Q: The target is the phage tail assembly chaperone from Veillonella magna, and the binder is a nanobody, numbered straight along its chain.

Target sequence: MAVNVQDLISKKESIEAKKKQTYDFDTSIGTVTATMPSLSFMAEMSTMDDTSEAEQFLVLSMITEPNLKDKELQQAYECVEPIDIVRKLFLPGEIGELTKAILRTAGFGKGIEAKLHDELKN

Starting binder: QVQLVESGGGLVQPGGSLRLSCAASGFSLLIFDLYWVRQAPGKGPEWLSHMKAGTTTTKYTDSVKGRFTISRDNAKNTLYLQMNSLKPDDTAVYYCVAKFRLLPDVEYWGQGTQVTVSS

Here is the predicted structure of the unmutated complex.
């Protein structure tokens, strides 16, 4: 169904709320909650040469619950840098899979099909 | 649908120049690793140039280094290949390719644009 300007104006709060949604992911350590990465975040992360480090950075940055940067948690797991917690909590293969899940939930990699506009033609 | 559409190909004499464009829709070029690839008749694909995702860092194969320049216009979501000092050996179909590192199954190819360098 085609969208028009008035529909978009009336849906402003709903559209903005969708961009702030958080999502739950079931992991080996329990359910974690993550937000969706922004385009600017993705651009920054793309500058990291090491794919494993980029995945860990994304996981650290996107998870909002539990707070992975909590000082007591970091100290208990003997983290030198905040990102260390990701390797210490999650299974090695799980970090990559969680990354993919977050990215797909945010719409990355989803195709949008083009269709011929059928205004007055068939 | 996600699309990459190349344009700007054509017939040009040796020593001439062409600028290829690759307009992207359905995704942002900024967060993809971007490539220009060419395929001459009867030959395998040759990966000519690379622009690293999120940056302006570029790399080129020796055969085109110094003659070809890859660039990206983020506002127009368009990738360019400026080709100077063209040689008959540059005759090929030129493709733009976008790869998403963290989702490796995400790789987009354009349909290609023909470049012919001939007297």
């Amino acid at each position: 169904m085609a969208v028009n300007v008035q529909d978009l104006i009336s849906k402003k709060e709903s559209i903005e709320a969708k961009k702030k949604q958080t999502y739950d992911f079931d992991t080996s350590i329990g359910t974690v909650t993550a937000t969706m990465p922004s385009l600017s975040f993705m651009a920054e992360m793309s500058t990291m040469d090491d794919t494993s480090e980029a995945e860990q950075f994304l996981v650290l940055s996107m998870i909002t619950e539990p707070n992975l940067k909590d000082k007591e948690l970091q100290q208990a797991y003997e983290c030198v840098e905040p990102i260390d917690i990701v390797r210490k909590l999650f299974l090695p293969g799980e970090i990559g899979e969680l990354t993919k899940a977050i990215l797909r939930t945010a719409g990355f990699g989803k195709g949008i099909e083009a269709k011929l506009h059928d205004e007055l033609k068939n | 649908q996600v699309q990459l559409v190349e344009s700007g190909g054509g017939l040009v004499q040796p020593g001439g120049s062409l600028r290829l464009s690759c307009a992207a829709s359905g995704f942002s070029l900024l967060i993809f690793d971007l490539y220009w690839v060419r395929q001459a008749p009867g030959k395998g694909p040759e990966w000519l140039s690379h622009m690293k995702a999120g940056t302006t860092t570029t790399k080129y194969t020796d055969s085109v280094k110094g003659r070809f320049t890859i660039s990206r216009d983020n506002a127009k979501n368009t990738l360019y290949l400026q080709m100077n000092s063209l040689k008959p050996d540059d005759t090929a179909v030129y493709y733009c390719v976008a790869k998403f590192r963290l989702l490796p199954d995400v790789e987009y190819w354009g349909q290609g644009t023909q470049v012919t360098v001939s007297s």

How should the answers be taken?

A: As computed throughout: the structures are models, and each outcome is a predicted change in binding that nobody has measured.

Q: Start with tyrosine 108 to asparagine. This tyrosine sits in CDR3 and only grazes the target's Gly109. If the binder carried this swap, would its predicted binding get stronger?

A: No, it is predicted to weaken. Asparagine's position is not modelled reliably, so no new contact can be read. It is smaller than tyrosine and lacks the aromatic ring, which may matter, but so slight an original contact doesn't really explain the loss.

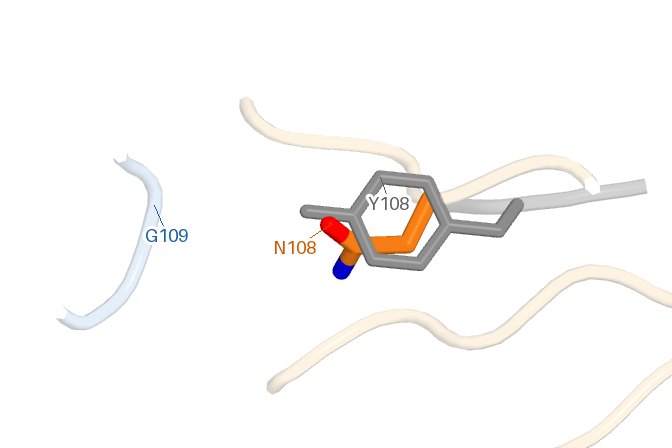
Tyrosine 108 to asparagine, with the old side chain in gray, the new one in orange and the target's Gly109 in blue. Each close-up shows one of several predicted models, with close polar atoms joined by dashes; the discussion ignores those that don't recur across predictions.

Q: Now a pair: glycine 54 to isoleucine in CDR2, and leucine 103 to histidine in CDR3. Glycine 54 lightly brushes the target's Ala43, Ser46 and Thr47. Leucine 103 packs against Lys100, Leu103, Arg104 and Phe108 of the target. Is this variant going to bind the target worse?

A: Yes, much worse, by the prediction. Neither new side chain is placed reliably. Histidine is more polar than leucine and probably suits that greasy contact less well, but the two swaps came together, so the blame can't be divided.

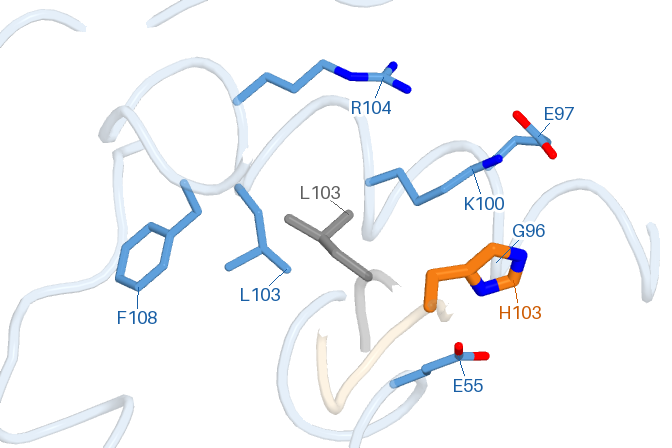
Leucine 103 to histidine, drawn with the target's Glu55, Gly96, Glu97, Lys100, Leu103, Arg104 and Phe108.

Q: Next, lysine 52 to arginine in CDR2 with leucine 102 to tyrosine in CDR3. Lysine 52 forms a salt bridge with the target's Asp49; leucine 102 packs on Met45, Thr99 and Leu103. True or false: with both swaps, the binder no longer binds as well as the working design?

A: False; it is predicted to bind better, and it becomes the working design. Arginine 52 keeps the salt bridge and adds a hydrogen bond to the backbone of Met48. Tyrosine 102 packs on the target's Met45, Thr51, Ala54, Glu55 and Leu103, and hydrogen-bonds to the backbone of Met45. A likely reason is that tyrosine offers both a broad ring and a polar group, though this pair alone can't show which swap helped.

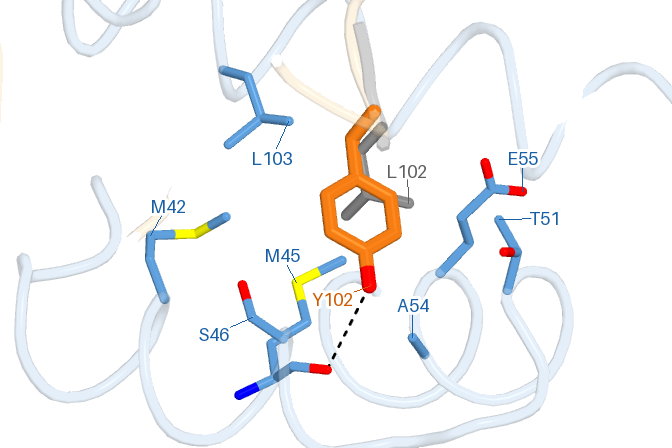
Leucine 102 to tyrosine, drawn with the target's Met42, Met45, Ser46, Thr51, Ala54, Glu55 and Leu103.

Q: Glycine 54 again, this time to alanine. The glycine still just brushes Ala43, Ser46 and Thr47. If we make this swap, do we lose predicted affinity?

A: No, we are predicted to gain it, and alanine 54 joins the working design. The new side chain packs on the target's Ala43. Since this is a single swap, the gain belongs to it: one small nonpolar group probably fills a little space that glycine left empty.

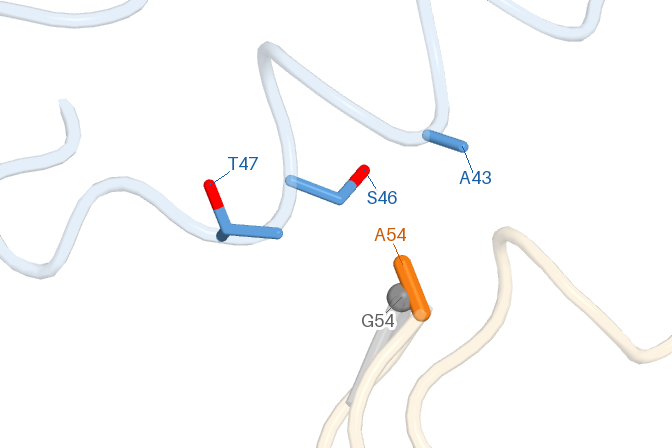
Glycine 54 to alanine, drawn with the target's Ala43, Ser46 and Thr47.

Q: What about isoleucine 31 to aspartate in CDR1, together with alanine 53 to valine in CDR2? Isoleucine 31 packs among the target's Leu39, Met42, Ala43 and Phe108, while alanine 53 just meets Ser46. Would predicted binding get stronger?

A: No, it is expected to weaken greatly, and neither new residue has a dependable position. Aspartate would bring a negative charge to a nonpolar patch, a plausible cause, but valine 53 changed too and its share is unknown.

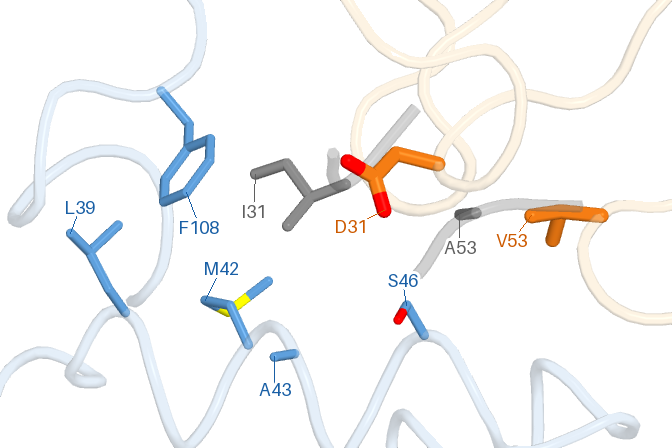
Isoleucine 31 to aspartate and alanine 53 to valine, drawn with the target's Leu39, Met42, Ala43, Ser46 and Phe108.

Q: Then leucine 30 to phenylalanine in CDR1 and leucine 103 to proline in CDR3. Leucine 30 packs on the target's Ala43; leucine 103 still covers Lys100, Leu103, Arg104 and Phe108. Is this variant going to bind worse?

A: Yes, far worse, according to the prediction. The model gives no trustworthy placement for either residue. Proline is rigid and lacks leucine's flexible, branched side chain, so it may not fill the same space. That remains a guess while phenylalanine 30 is in the same variant.

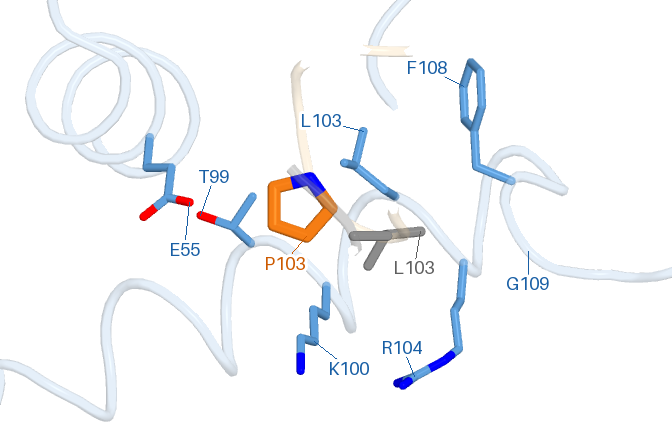
Leucine 103 to proline, drawn with the target's Glu55, Thr99, Lys100, Leu103, Arg104, Phe108 and Gly109.

Q: Keep leucine 103, then, and pair leucine 30 to phenylalanine with valine 106 to methionine in CDR3. Leucine 30 rests on Ala43, and valine 106 on the target's Gly109. True or false: the binder no longer binds as well as the working design?

A: True, it is predicted to bind less well. Phenylalanine 30 keeps Ala43, and methionine 106 holds Gly109 and adds Phe108. Elsewhere, though, the binder's isoleucine 31 loses Met42 and Ala43, and its threonine 55 loses Thr47. The larger side chains may disturb their neighbors; which one does so is unresolved.

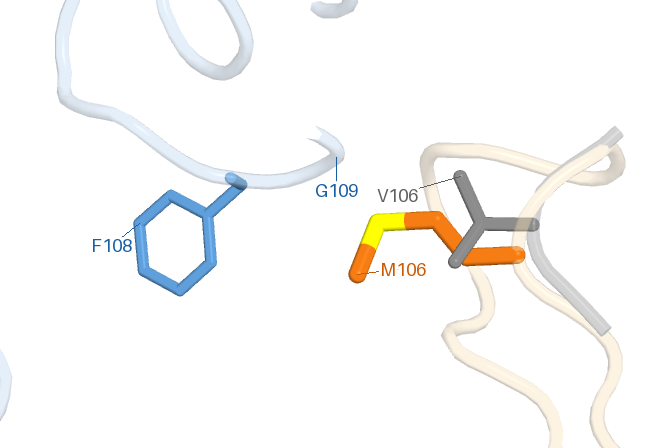
Valine 106 to methionine, drawn with the target's Phe108 and Gly109.

Q: Now tyrosine 102 to tryptophan, with aspartate 105 to asparagine, both in CDR3. Tyrosine 102 packs on the target's Met42, Met45, Thr51, Ala54 and Leu103 and hydrogen-bonds to the backbone of Met45. Aspartate 105 has a salt bridge with Arg104. Do we lose predicted affinity?

A: No, affinity is predicted to rise, and both swaps enter the working design. Tryptophan 102 keeps the packing, adds Glu55, and trades the old hydrogen bond for one to Ser46. The binder's arginine 101 gains hydrogen bonds to the backbone of Asp49 and to Thr51. Asparagine 105 makes no steady contact, so the salt bridge is gone. Tryptophan's larger aromatic surface probably helps, but the pair doesn't show what asparagine contributes.

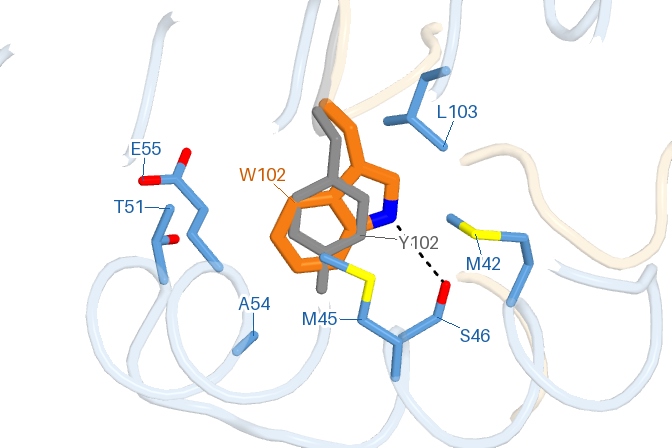
Tyrosine 102 to tryptophan, drawn with the target's Met42, Met45, Ser46, Thr51, Ala54, Glu55 and Leu103.

Q: Take tryptophan 102 to valine, alone. The tryptophan has the contacts just described. Would the binder be predicted to bind more strongly?

A: No, much more weakly. Valine's placement is unreliable, but this single swap ties the large predicted loss to position 102. Valine is far smaller and can't form a side-chain hydrogen bond, so it probably can't replace what tryptophan does.

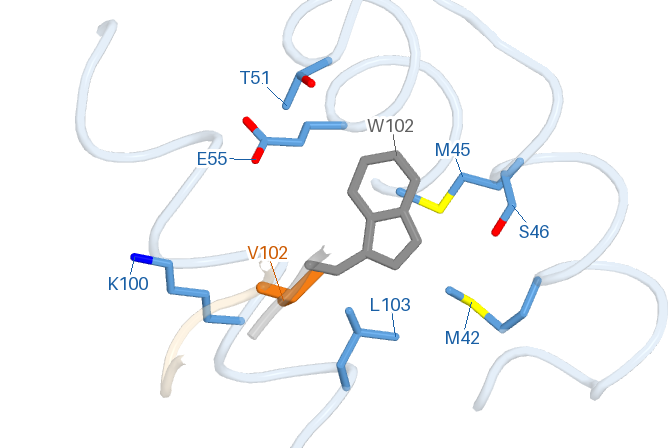
Tryptophan 102 to valine, laid onto the earlier design's pose, drawn with the target's Met42, Met45, Ser46, Thr51, Glu55, Lys100 and Leu103.

Q: How about alanine 54 to leucine with tryptophan 102 back to tyrosine? The binder's alanine 54 packs on Ala43, and tryptophan 102 spans Met42 to Leu103 on the target. Is this variant going to bind worse?

A: Yes, far worse, as predicted, with no reliable position for either side chain. Tyrosine 102 served well in an earlier working design beside alanine 54, so the bulkier leucine is a reasonable suspect. It isn't proven, because residue 105 also differed then.

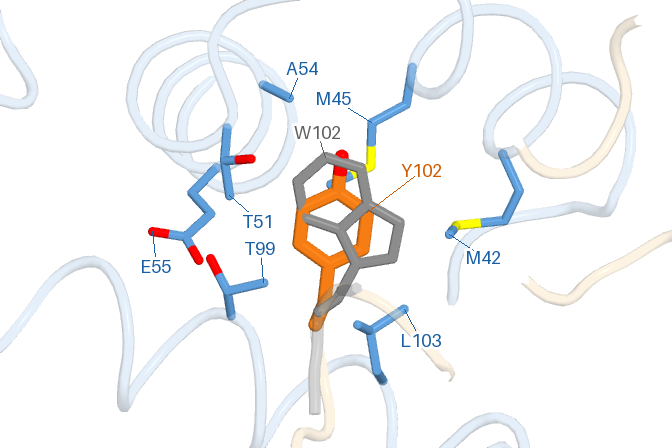
Tryptophan 102 to tyrosine, drawn with the target's Met42, Met45, Thr51, Ala54, Glu55, Thr99 and Leu103.

Q: Try alanine 54 to tryptophan, plus valine 106 to asparagine. Alanine 54 touches Ala43, and valine 106 packs on Gly109. True or false: the binder no longer binds as well as the working design?

A: True; the predicted drop is large. Tryptophan 54 does reach the target's Leu39, Met42, Ala43 and Ser46, but isoleucine 31 loses its packing on the first three. The big ring seems to take over ground already covered. Asparagine 106 merely skims Gly109, and its part in the loss can't be separated.

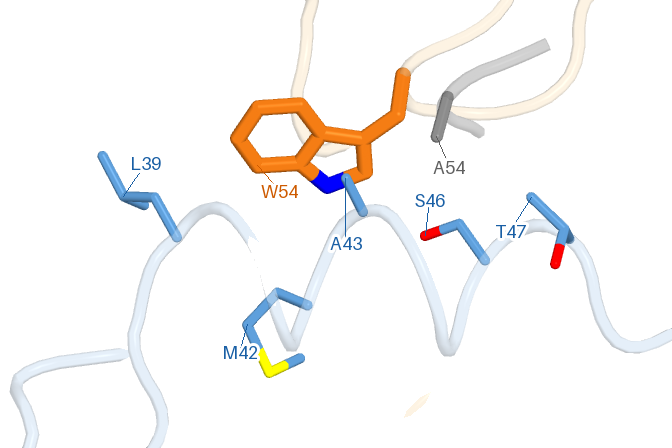
Alanine 54 to tryptophan, drawn with the target's Leu39, Met42, Ala43, Ser46 and Thr47.

Q: Phenylalanine 32 to tyrosine, in CDR1, is a single swap. The phenylalanine has no steady contact with the target. Do we lose predicted affinity?

A: No, affinity is predicted to hold about level, and the working design stays as it is. Tyrosine 32 just reaches Gly109, and the binder's proline 104 picks up packing on Lys100. The two residues are similar aromatics, and such a faint new contact probably adds little.

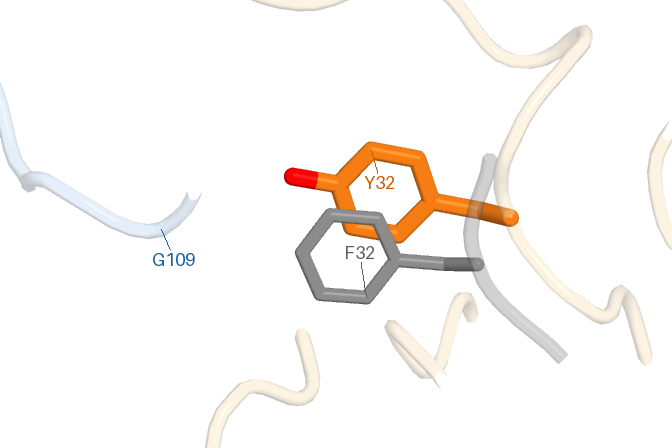
Phenylalanine 32 to tyrosine, drawn with the target's Gly109.

Q: Next, arginine 52 to leucine with tyrosine 108 to glutamate. Arginine 52 has its salt bridge with Asp49 and now a hydrogen bond to the backbone of Thr47; tyrosine 108 grazes Gly109. Would predicted binding get stronger?

A: No, it is predicted to weaken. Neither new residue makes a steady contact, and the binder's arginine 101 loses its hydrogen bonds to Thr51 and to the backbones of Met48 and Asp49. Leucine has no charge to pair with Asp49, a likely part of the loss, though glutamate 108 may share in it.

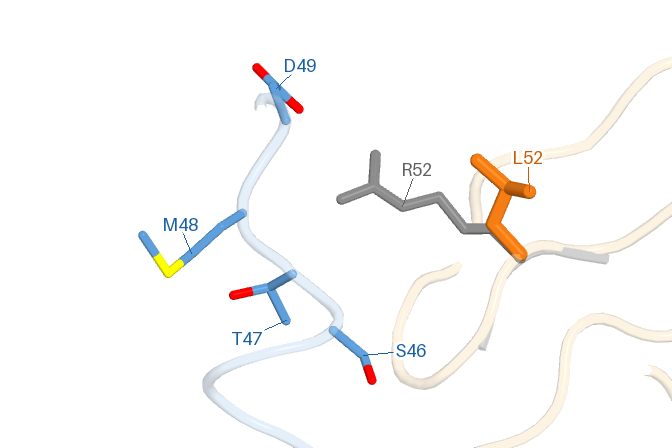
Arginine 52 to leucine, drawn with the target's Ser46, Thr47, Met48 and Asp49.

Q: Isoleucine 31 to leucine comes with arginine 101 to serine. Isoleucine 31 packs on Leu39, Met42, Ala43 and Phe108. Arginine 101 hydrogen-bonds to Thr51 and to the backbones of Ser46, Met48 and Asp49. Is this variant going to bind worse?

A: Yes, far worse, on the prediction, and neither replacement can be placed with confidence. Serine is much shorter than arginine and probably can't span the same set of hydrogen bonds. Leucine 31 is a milder change, but its effect isn't isolated.

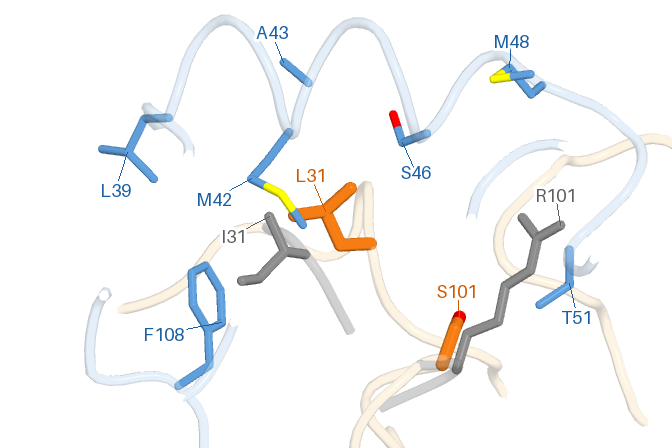
Isoleucine 31 to leucine and arginine 101 to serine, drawn with the target's Leu39, Met42, Ala43, Ser46, Met48, Thr51 and Phe108.

Q: Arginine 52 back to lysine, alone. The arginine holds Asp49 and the backbone of Thr47. True or false: the binder no longer binds as well as the working design?

A: False; it is predicted to bind about equally well, so arginine stays. Lysine keeps the salt bridge with Asp49 but not the hydrogen bond to Thr47. The shared positive charge probably matters more here than that extra bond.

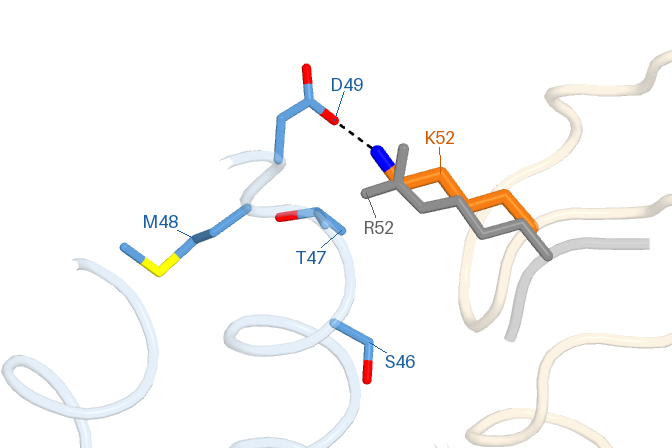
Arginine 52 to lysine, drawn with the target's Ser46, Thr47, Met48 and Asp49.

Q: Then alanine 53 to serine with phenylalanine 100 to aspartate. Alanine 53 lightly meets Ser46; phenylalanine 100, in CDR3, packs on the target's Met42 and Phe108. Do we lose predicted affinity?

A: Yes, a great deal. No reliable contacts can be read for either new residue. Aspartate swaps an aromatic ring for a negative charge beside nonpolar side chains, which probably hurts, though serine 53 can't be ruled out.

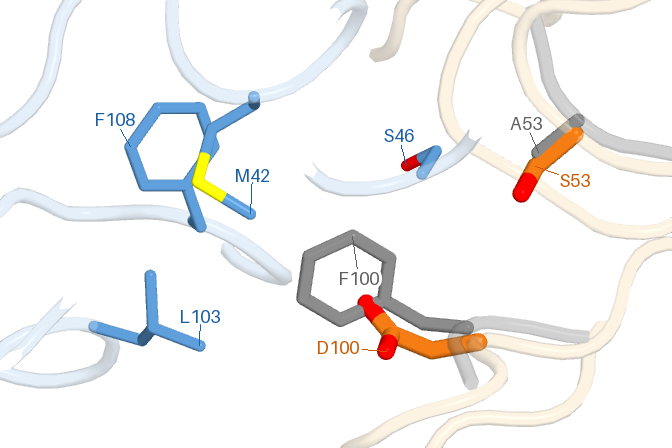
Phenylalanine 100 to aspartate and alanine 53 to serine, laid onto the earlier design's pose, drawn with the target's Met42, Ser46, Leu103 and Phe108.

Q: And arginine 52 to tyrosine with leucine 103 to arginine? Arginine 52 pairs with Asp49, and the binder's leucine 103 packs on Lys100, Leu103, Arg104 and Phe108. Would predicted binding get stronger?

A: No, it is predicted to weaken severely, with neither new side chain reliably placed. Arginine 103 would bring a positive charge near the target's Lys100 and Arg104, where repulsion is likely. Tyrosine 52 also gives up the charge facing Asp49, so both may contribute.

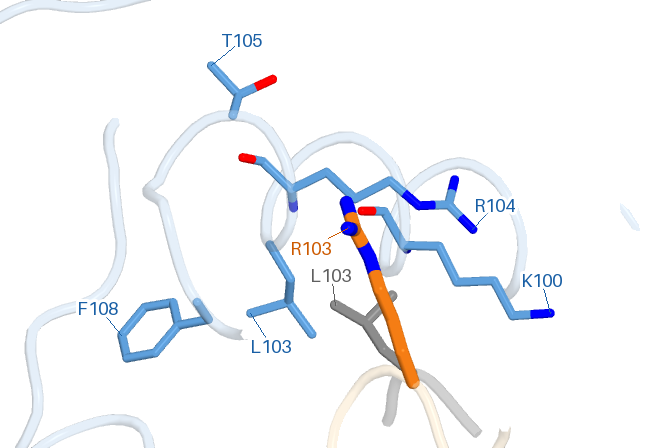
Leucine 103 to arginine, laid onto the earlier design's pose, drawn with the target's Lys100, Leu103, Arg104, Thr105 and Phe108.

Q: Which design ends up best?

A: The one with arginine 52, alanine 54, tryptophan 102 and asparagine 105. It is predicted to bind far better than the start, and its modelled interface is held with moderate confidence.

Final binder: QVQLVESGGGLVQPGGSLRLSCAASGFSLLIFDLYWVRQAPGKGPEWLSHMRAATTTTKYTDSVKGRFTISRDNAKNTLYLQMNSLKPDDTAVYYCVAKFRWLPNVEYWGQGTQVTVSS

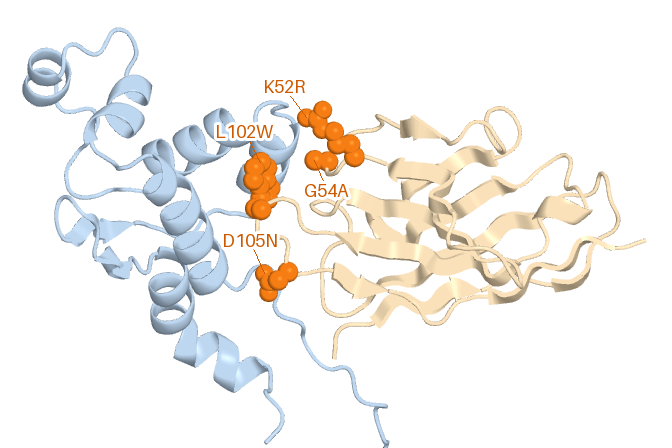
The whole final complex, target in pale blue and binder in pale orange, with the side chains that differ from the start as orange spheres.

Q: So what does this target want from a binder?

A: The predictions favor a large aromatic at position 102, set among the target's Met42, Met45, Thr51 and Leu103. Tryptophan is the best found there, and valine alone costs a lot.

Position 52 favors a positive charge facing Asp49; arginine and lysine come out about equal. Position 54 favors something small: alanine beats glycine, while variants with isoleucine, leucine or tryptophan there all fare far worse, each alongside another swap.

Nonpolar residues look well suited to positions 31, 100 and 103, which cover the patch around Met42, Leu103 and Phe108. Charged replacements there accompany large predicted losses, as do histidine and proline at 103, but always in pairs. Arginine 101 is worth keeping for its many hydrogen bonds, with the same caution.

Tyrosine 108 is also best kept, though its contacts don't say why. The salt bridge from aspartate 105 to Arg104 seems dispensable, at least when tryptophan 102 arrives with its loss. Above all, avoid judging a swap by its new contacts alone: tryptophan 54 gains several while isoleucine 31 loses its own.